The target was an ArsR family transcriptional regulator.

Target sequence: MPLHALGVDRPLPEVKAELFKALAHPVRVRTLELLVERDRQVSELLAELGLEASHLSQHLAVLRRAGVVTARRTGNAVHYALALPAVADMLAAARTVLLDAAAHHRDRLDDPTEA

Starting minibinder sequence: PTLEELQEELEELYEEFPPNPFIRRLYREYVEIAQDGNASDRQVVAAMIDVVESMLTILANAPGKEELRERIFDLLDKLEEAAQ

Folding the sequences together gives this model.
């Protein structure tokens, strides 16, 4: 379900904040990282994340409602995938921000004239 | 299938589903939406999909639940068609 279907008449900053809240958990970030690599069966996600099924189900529901993952049937299993290529770009941008911030701090700390 | 028929199928599956507090909350949420006079059919179907996909996650590794899982999958297929 795309985010626009749930919030078409709402201010964009609120919709963006809800998107960021959906990603604001280490389990959900790790889930998305696994899905950037490839689509995964639910049984695979359970094993990789080391979660009880009910806990993973709650996290996946948060991600589905936010429109960042989709579920589909493959044979007798459920697979999850990123809903849009843009989700992978967002994660990559977040990584870039963190790496650039760390490099900036390292440059200031390595300068012997810094206070 | 009609929305009422899909709702009847979900009710039957919920009654057979092993007790689970998260599924109970989602099902209650769905019922509240379905009884809301302002909710669209699309909103009701989306709530049903939330229940069904969560059920499938819980049953992903459950031994002896293959038939129940198949029936829930069949309902999910119908719901996804209805959502288009």
């Amino acid at each position: 379900m795309p985010l626009h279907a749930l919030g078409v008449d709402r201010p964009l900053p609120e919709v963006k904040a809800e998107l960021f809240k959906a990603l604001a958990h280490p389990v959900r970030v790790r889930t998305l990282e696994l899905l950037v690599e490839r689509d995964r069966q639910v049984s695979e996600l359970l094993a990789e994340l080391g979660l009880e099924a009910s806990h993973l189900s709650q996290h996946l529901a948060v991600l589905r409602r936010a429109g960042v993952v989709t579920a589909r049937r493959t044979g007798n299993a459920v697979h999850y995938a990123l809903a849009l290529p843009a989700v992978a770009d967002m994660l990559a941008a977040a990584r870039t921000v963190l790496l650039d911030a760390a490099a900036h701090h390292r440059d200031r700390l390595d300068d012997p004239t810094e206070a | 299938p009609t929305l009422e028929e899909l709702q009847e199928e979900l009710e039957e599956l919920y009654e057979e589903f092993p007790p689970n507090p998260f599924i109970r909350r989602l099902y209650r949420e769905y019922v509240e939406i379905a009884q809301d006079g302002n909710a669209s059919d699309r909103q009701v179907v989306a709530a049903m999909i939330d229940v069904v996909e969560s059920m499938l996650t819980i049953l992903a590794n459950a031994p002896g639940k293959e038939e129940l899982r198949e029936r829930i999958f069949d309902l999910l297929d119908k719901l996804e068609e209805a959502a288009q």

All structures and outcomes described here were computed from predictions of the binding interface, and none was measured.

Predicted affinity following F22L turned out far lower than that of the starting design, the first parent sequence. Binder Phe22, in helix 2, had rested against target Ser57, Gln58 and Ala61, whereas the leucine candidate could not be placed reliably. The broad aromatic ring may have offered a surface that leucine could not match.

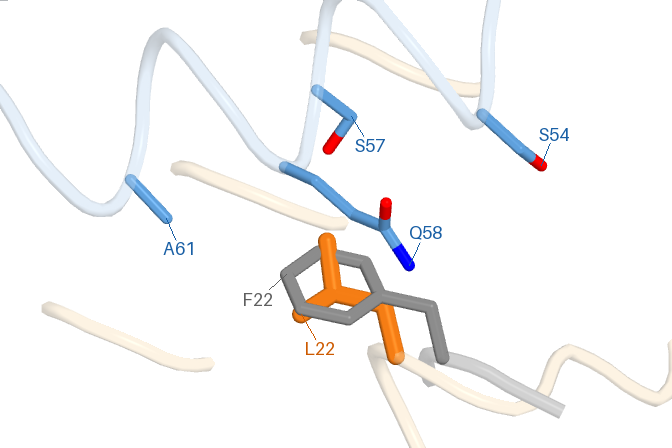
F22L near target Ser57, Gln58 and Ala61, with the old side chain in gray, the new one in orange and target residues in blue. The close-ups each come from a single predicted structure, whose polar contacts are dashed; only those that persist from model to model count as bonds in the text.

Binding to the target after F22I was predicted to fall sharply. Isoleucine also left the binding arrangement uncertain, suggesting that hydrophobic character alone could not replace the ring. The parent sequence kept Phe22.

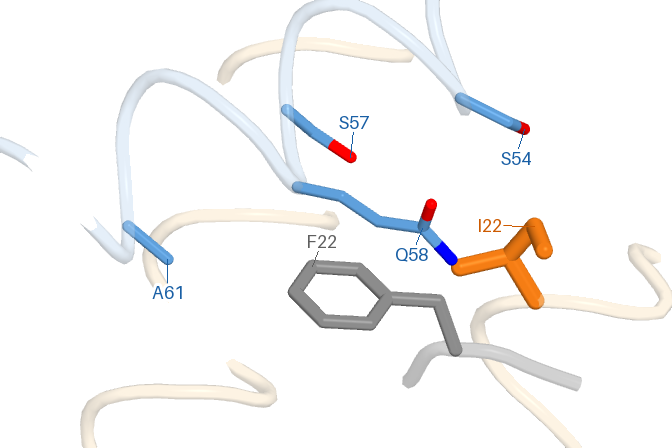
F22I near target Ser54, Ser57, Gln58 and Ala61.

As for N61T, modelled binding was essentially unaffected. In this binder loop, asparagine and threonine both touched target Ser43, so either small polar side chain seemed adequate. The substitution was not carried forward.

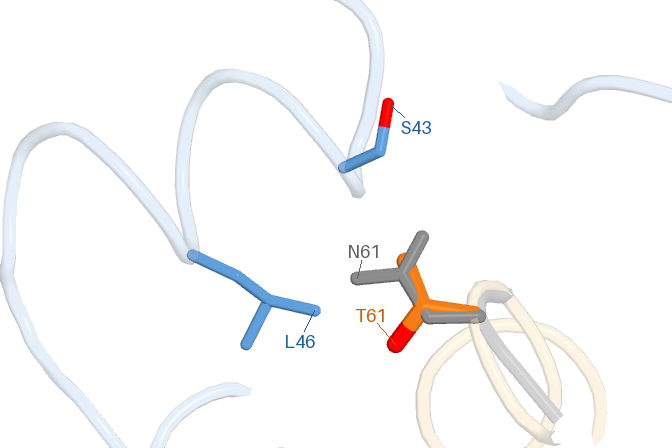
N61T beside target Ser43 and Leu46.

The candidate combining F22L and T57D registered a drop in predicted affinity. Binder Leu22 still met target Ser57 and Gln58 but no longer reached Ala61. In helix 3, Asp57 gave up threonine's contacts with target Val42 and Leu56, while gaining a salt bridge to Arg64 and a hydrogen bond to Tyr80. The pair fared less badly than F22L alone, but was discarded.

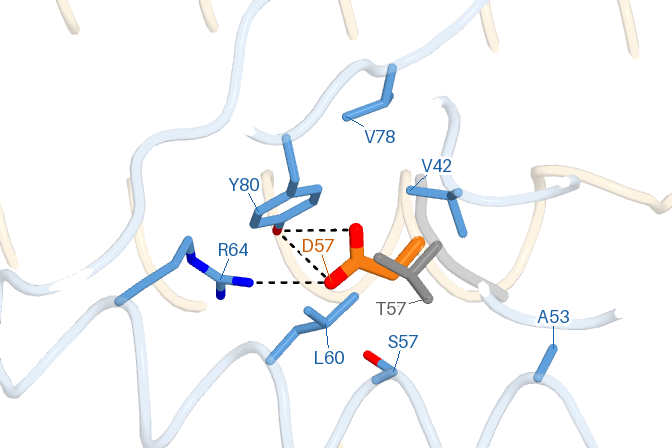
T57D among target Val42, Ser57, Leu60, Arg64 and Tyr80.

Computed affinity following S54Y with F73L came out much lower. Binder Ser54, in helix 3, had hydrogen-bonded to target Ser57 and Arg64, while Phe73, in helix 4, had lain against target Arg73, Asn76, Ala77 and Val78. No dependable complex emerged, so the loss could not be assigned to either substitution, and neither was kept.

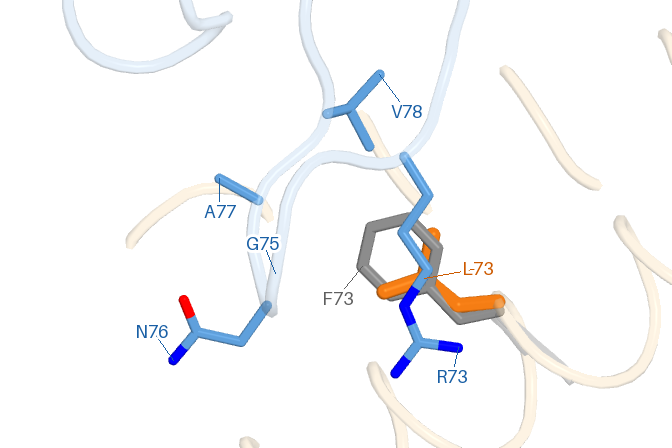
F73L, laid onto the parent's pose, near target Arg73, Asn76, Ala77 and Val78.

Binding after N61W with E70W was predicted to be greatly reduced. Binder Asn61 had touched target Ser43, and Glu70, in helix 4, had had no consistent partner. The bulky tryptophans may have been hard to accommodate, but the candidate's placement was too uncertain to tell. The parent sequence stood.

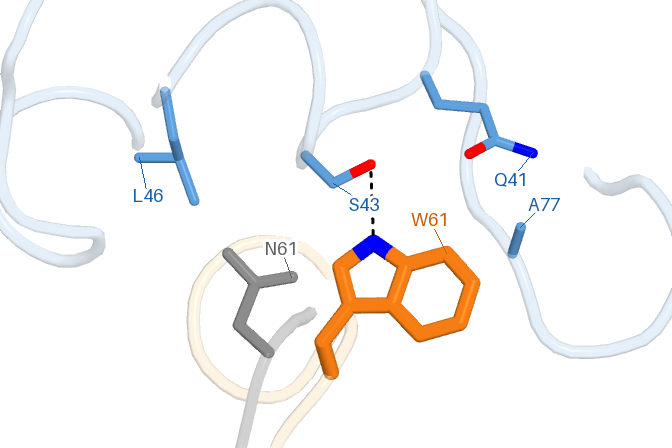
N61W near target Gln41, Ser43, Leu46 and Ala77.

With T57D alone, modelled binding improved greatly. Binder Thr57 had sat against target Val42, Leu56 and Ser57. Aspartate instead contacted target Ser57, Leu60 and Tyr80, forming a salt bridge with Arg64 and a hydrogen bond with Tyr80. Its carboxylate probably suited a site offering both a positive charge and a hydroxyl donor better than neutral threonine had. This candidate became the parent sequence.

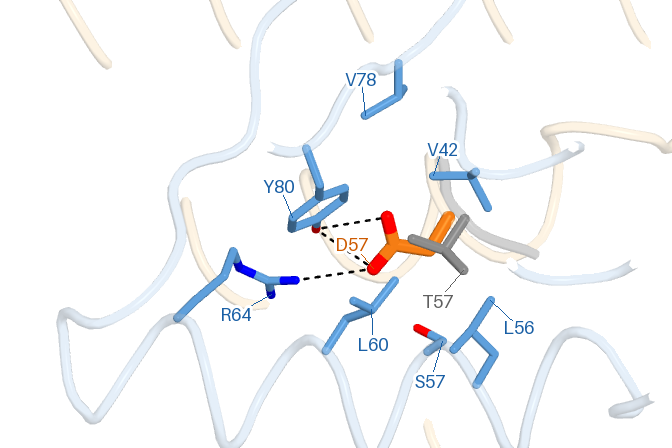
T57D among target Val42, Leu56, Ser57, Leu60, Arg64 and Tyr80.

The pair E66N and F73R registered a steep fall in predicted affinity and was dropped. In helix 4, binder Asn66 only grazed target Asn76, while the new arginine lost phenylalanine's wider packing and brought a positive charge close to target Arg73. Charge repulsion plausibly contributed, although the substitutions were not separated. Gains elsewhere, including a salt bridge from binder Glu80 to target Arg73, did not compensate.

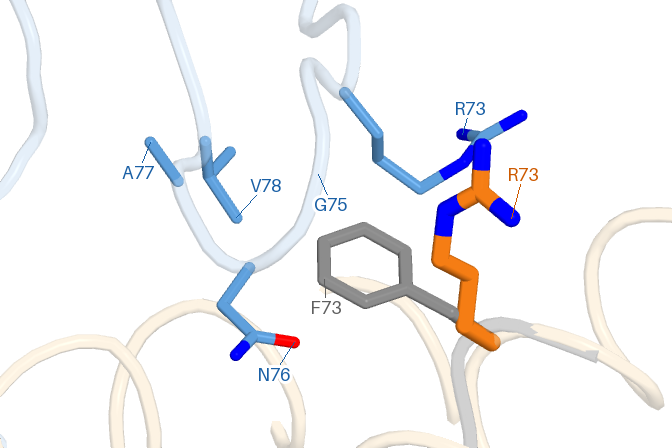
F73R facing target Arg73, Asn76, Ala77 and Val78.

Predicted affinity following N20H proved far lower. In the parent sequence, binder loop residue Asn20 hydrogen-bonded to target Ser54. Histidine kept that bond and added packing, while binder Ile58 lost contact with the same serine. The larger ring may have shifted the local fit, but the contacts did not readily explain so large a loss. Asn20 was retained.

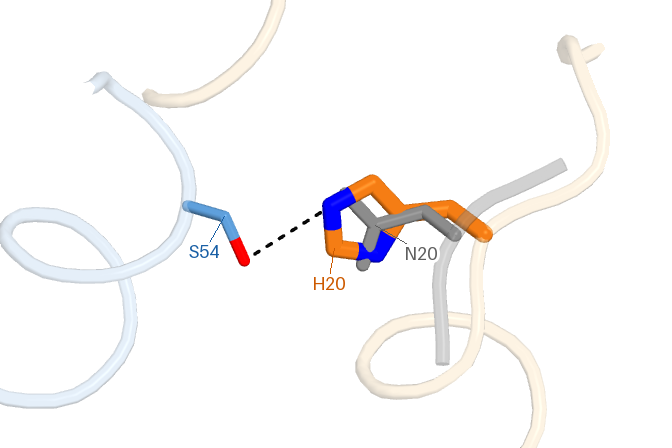
N20H beside target Ser54.

Binding after N61H was computed to be weaker. Binder Asn61 by now touched both Ser43 and Leu46 of the target, whereas histidine reached only Leu46. Together with the earlier tolerance of threonine, this suggested that a compact side chain able to meet Ser43 fitted best. Asn61 stayed.

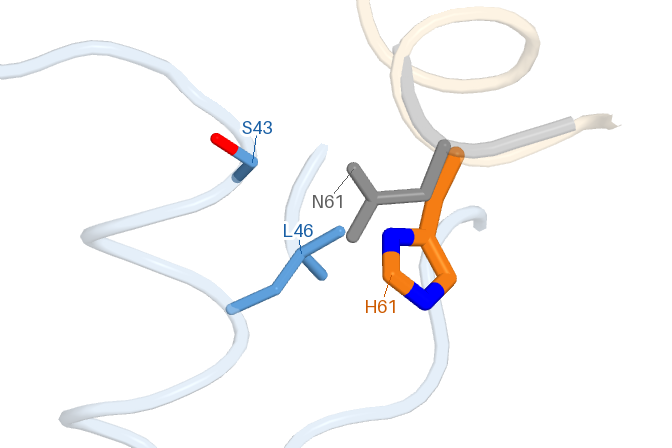
N61H beside target Ser43 and Leu46.

In the case of N20S, expected binding was about the same. The shorter serine lost the hydrogen bond and made only glancing contact with target Ser54. That bond therefore seemed dispensable, and the trouble with histidine more likely lay in its bulk. The parent sequence was unchanged.

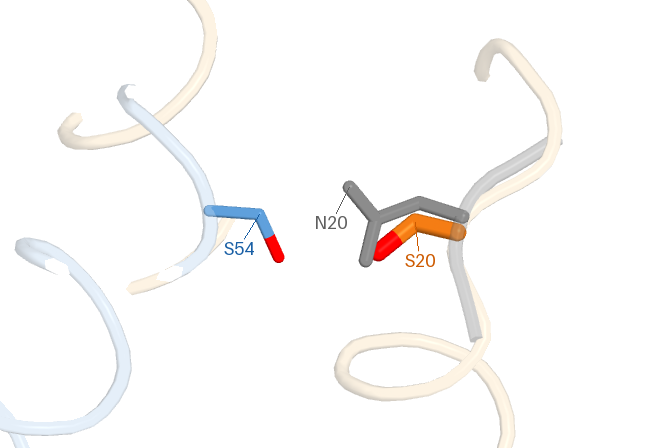
N20S beside target Ser54.

The candidate carrying E53Y and L56K showed a large decline in predicted affinity and was set aside. In helix 3, binder Glu53 had formed a salt bridge with target Arg64, and Leu56 had leaned on target Val78. Removing the acid or putting a charge beside the valine could each have hurt, but there was no reliable complex to show how.

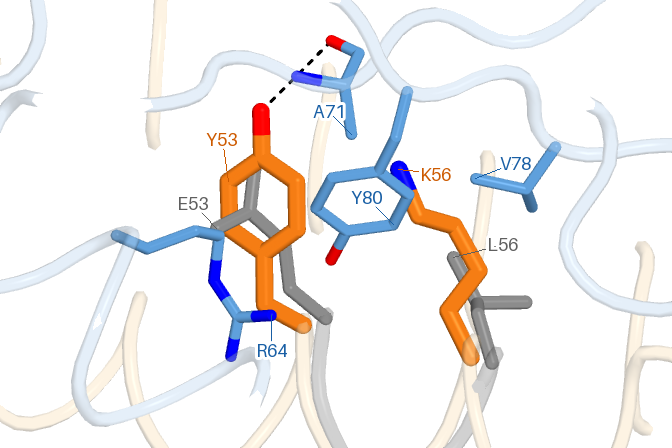
E53Y and L56K near target Arg64, Ala71, Val78 and Tyr80.

Modelled affinity following S54T turned out lower. Threonine preserved the hydrogen bond to target Arg64 but lost the backbone hydrogen bond with target Ser57. Binder Phe22 also parted from target Ser57, and binder Ile58 from target Ser54. The extra methyl group perhaps disturbed a close fit, and the parent sequence kept its serine.

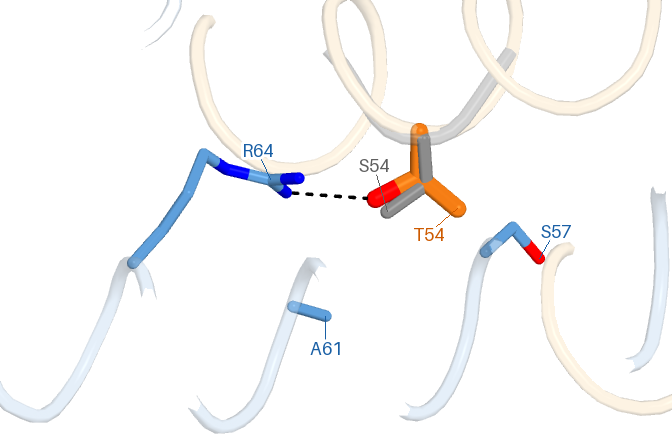
S54T near target Ser57, Ala61 and Arg64.

Binding to the target after F73E was predicted to be reduced. Glutamate still touched target Arg73 but formed no salt bridge with it, and the contacts with Asn76, Ala77 and Val78 disappeared. Binder Leu76 and Glu80 engaged target Arg73, apparently without making up for the missing ring. Phe73 remained.

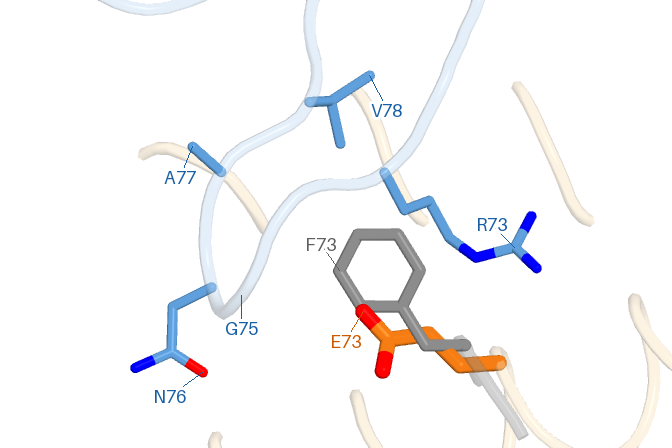
F73E facing target Arg73, Asn76, Ala77 and Val78.

As for F22N, computed binding suffered badly. Binder Phe22 covered target Ser57 and Gln58 in this parent sequence, but asparagine met only Gln58, and binder Ile58 lost its hold on target Ser54. Like leucine and isoleucine, the small amide seemed a poor stand-in for an aromatic face, and it was rejected.

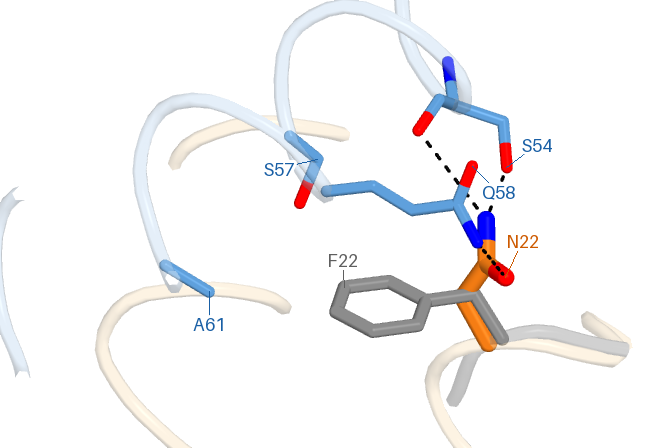
F22N near target Ser54, Ser57, Gln58 and Ala61.

The pair L26I and L76W registered a large rise in predicted affinity. In helix 2, binder Ile26 settled against target Arg65, which leucine had only brushed. In helix 4, Leu76 had made no lasting contact, whereas Trp76 spread across target Ala71, Arg72, Arg73 and Val78. Its broad indole ring plausibly suited this strand surface, though neither substitution was tested alone. Both entered the new parent sequence.

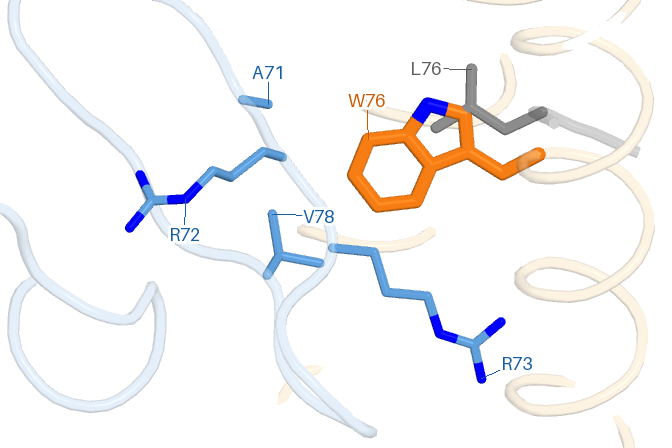
L76W beside target Ala71, Arg72, Arg73 and Val78.

Predicted affinity following F73H with D77E came out lower. In helix 4, binder Glu77 preserved aspartate's salt bridge to target Arg73 and added packing. His73 touched that arginine too, but lost target Asn76, Ala77 and Val78. The smaller, more polar ring was the likelier cause, although the pairing left this unproven. Neither substitution was adopted.

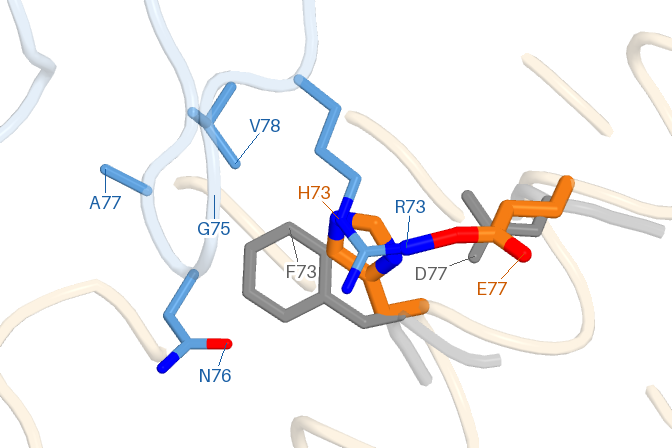
F73H and D77E near target Arg73, Asn76, Ala77 and Val78.

The best design overall carried L26I, T57D and L76W. It had a confidently modelled interface and was predicted to bind far better than the starting design.

Final sequence: PTLEELQEELEELYEEFPPNPFIRRIYREYVEIAQDGNASDRQVVAAMIDVVESMLDILANAPGKEELRERIFDLWDKLEEAAQ

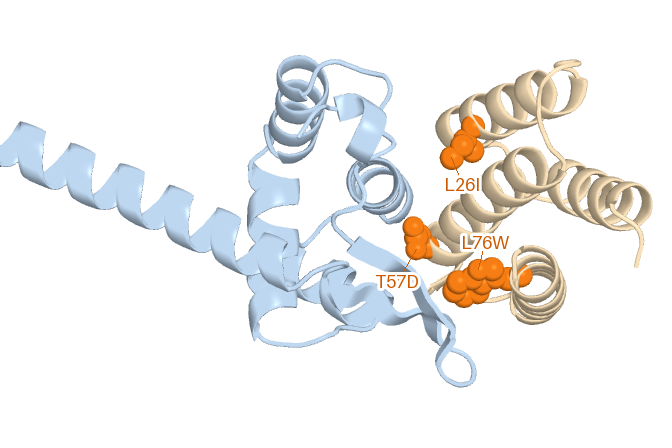
The final complex, with the target in pale blue, the binder in pale orange and the side chains changed by L26I, T57D and L76W as orange spheres.

Taken together, the predictions favored a binder that met the target's arginines with acids. Asp57, paired with target Arg64 and Tyr80, had the clearest support. Binder Glu29, Asp50 and Glu53 supplied further salt bridges around target Arg64 and Arg65, as Asp77 did at target Arg73. The predictions also favored broad aromatic packing, with binder Phe22 against target Ser57 and Gln58, and binder Phe73 and Trp76 around target Arg73 and Val78. The benefit of Trp76 was seen only alongside Ile26.

Compact polar side chains were preferred at binder positions 20, 54 and 61: asparagine or serine, serine, and asparagine or threonine, respectively. The models argued against adding bulk at those sites, replacing either interface phenylalanine with a smaller or charged residue, or giving up binder Glu53 and hydrophobic Leu56 together.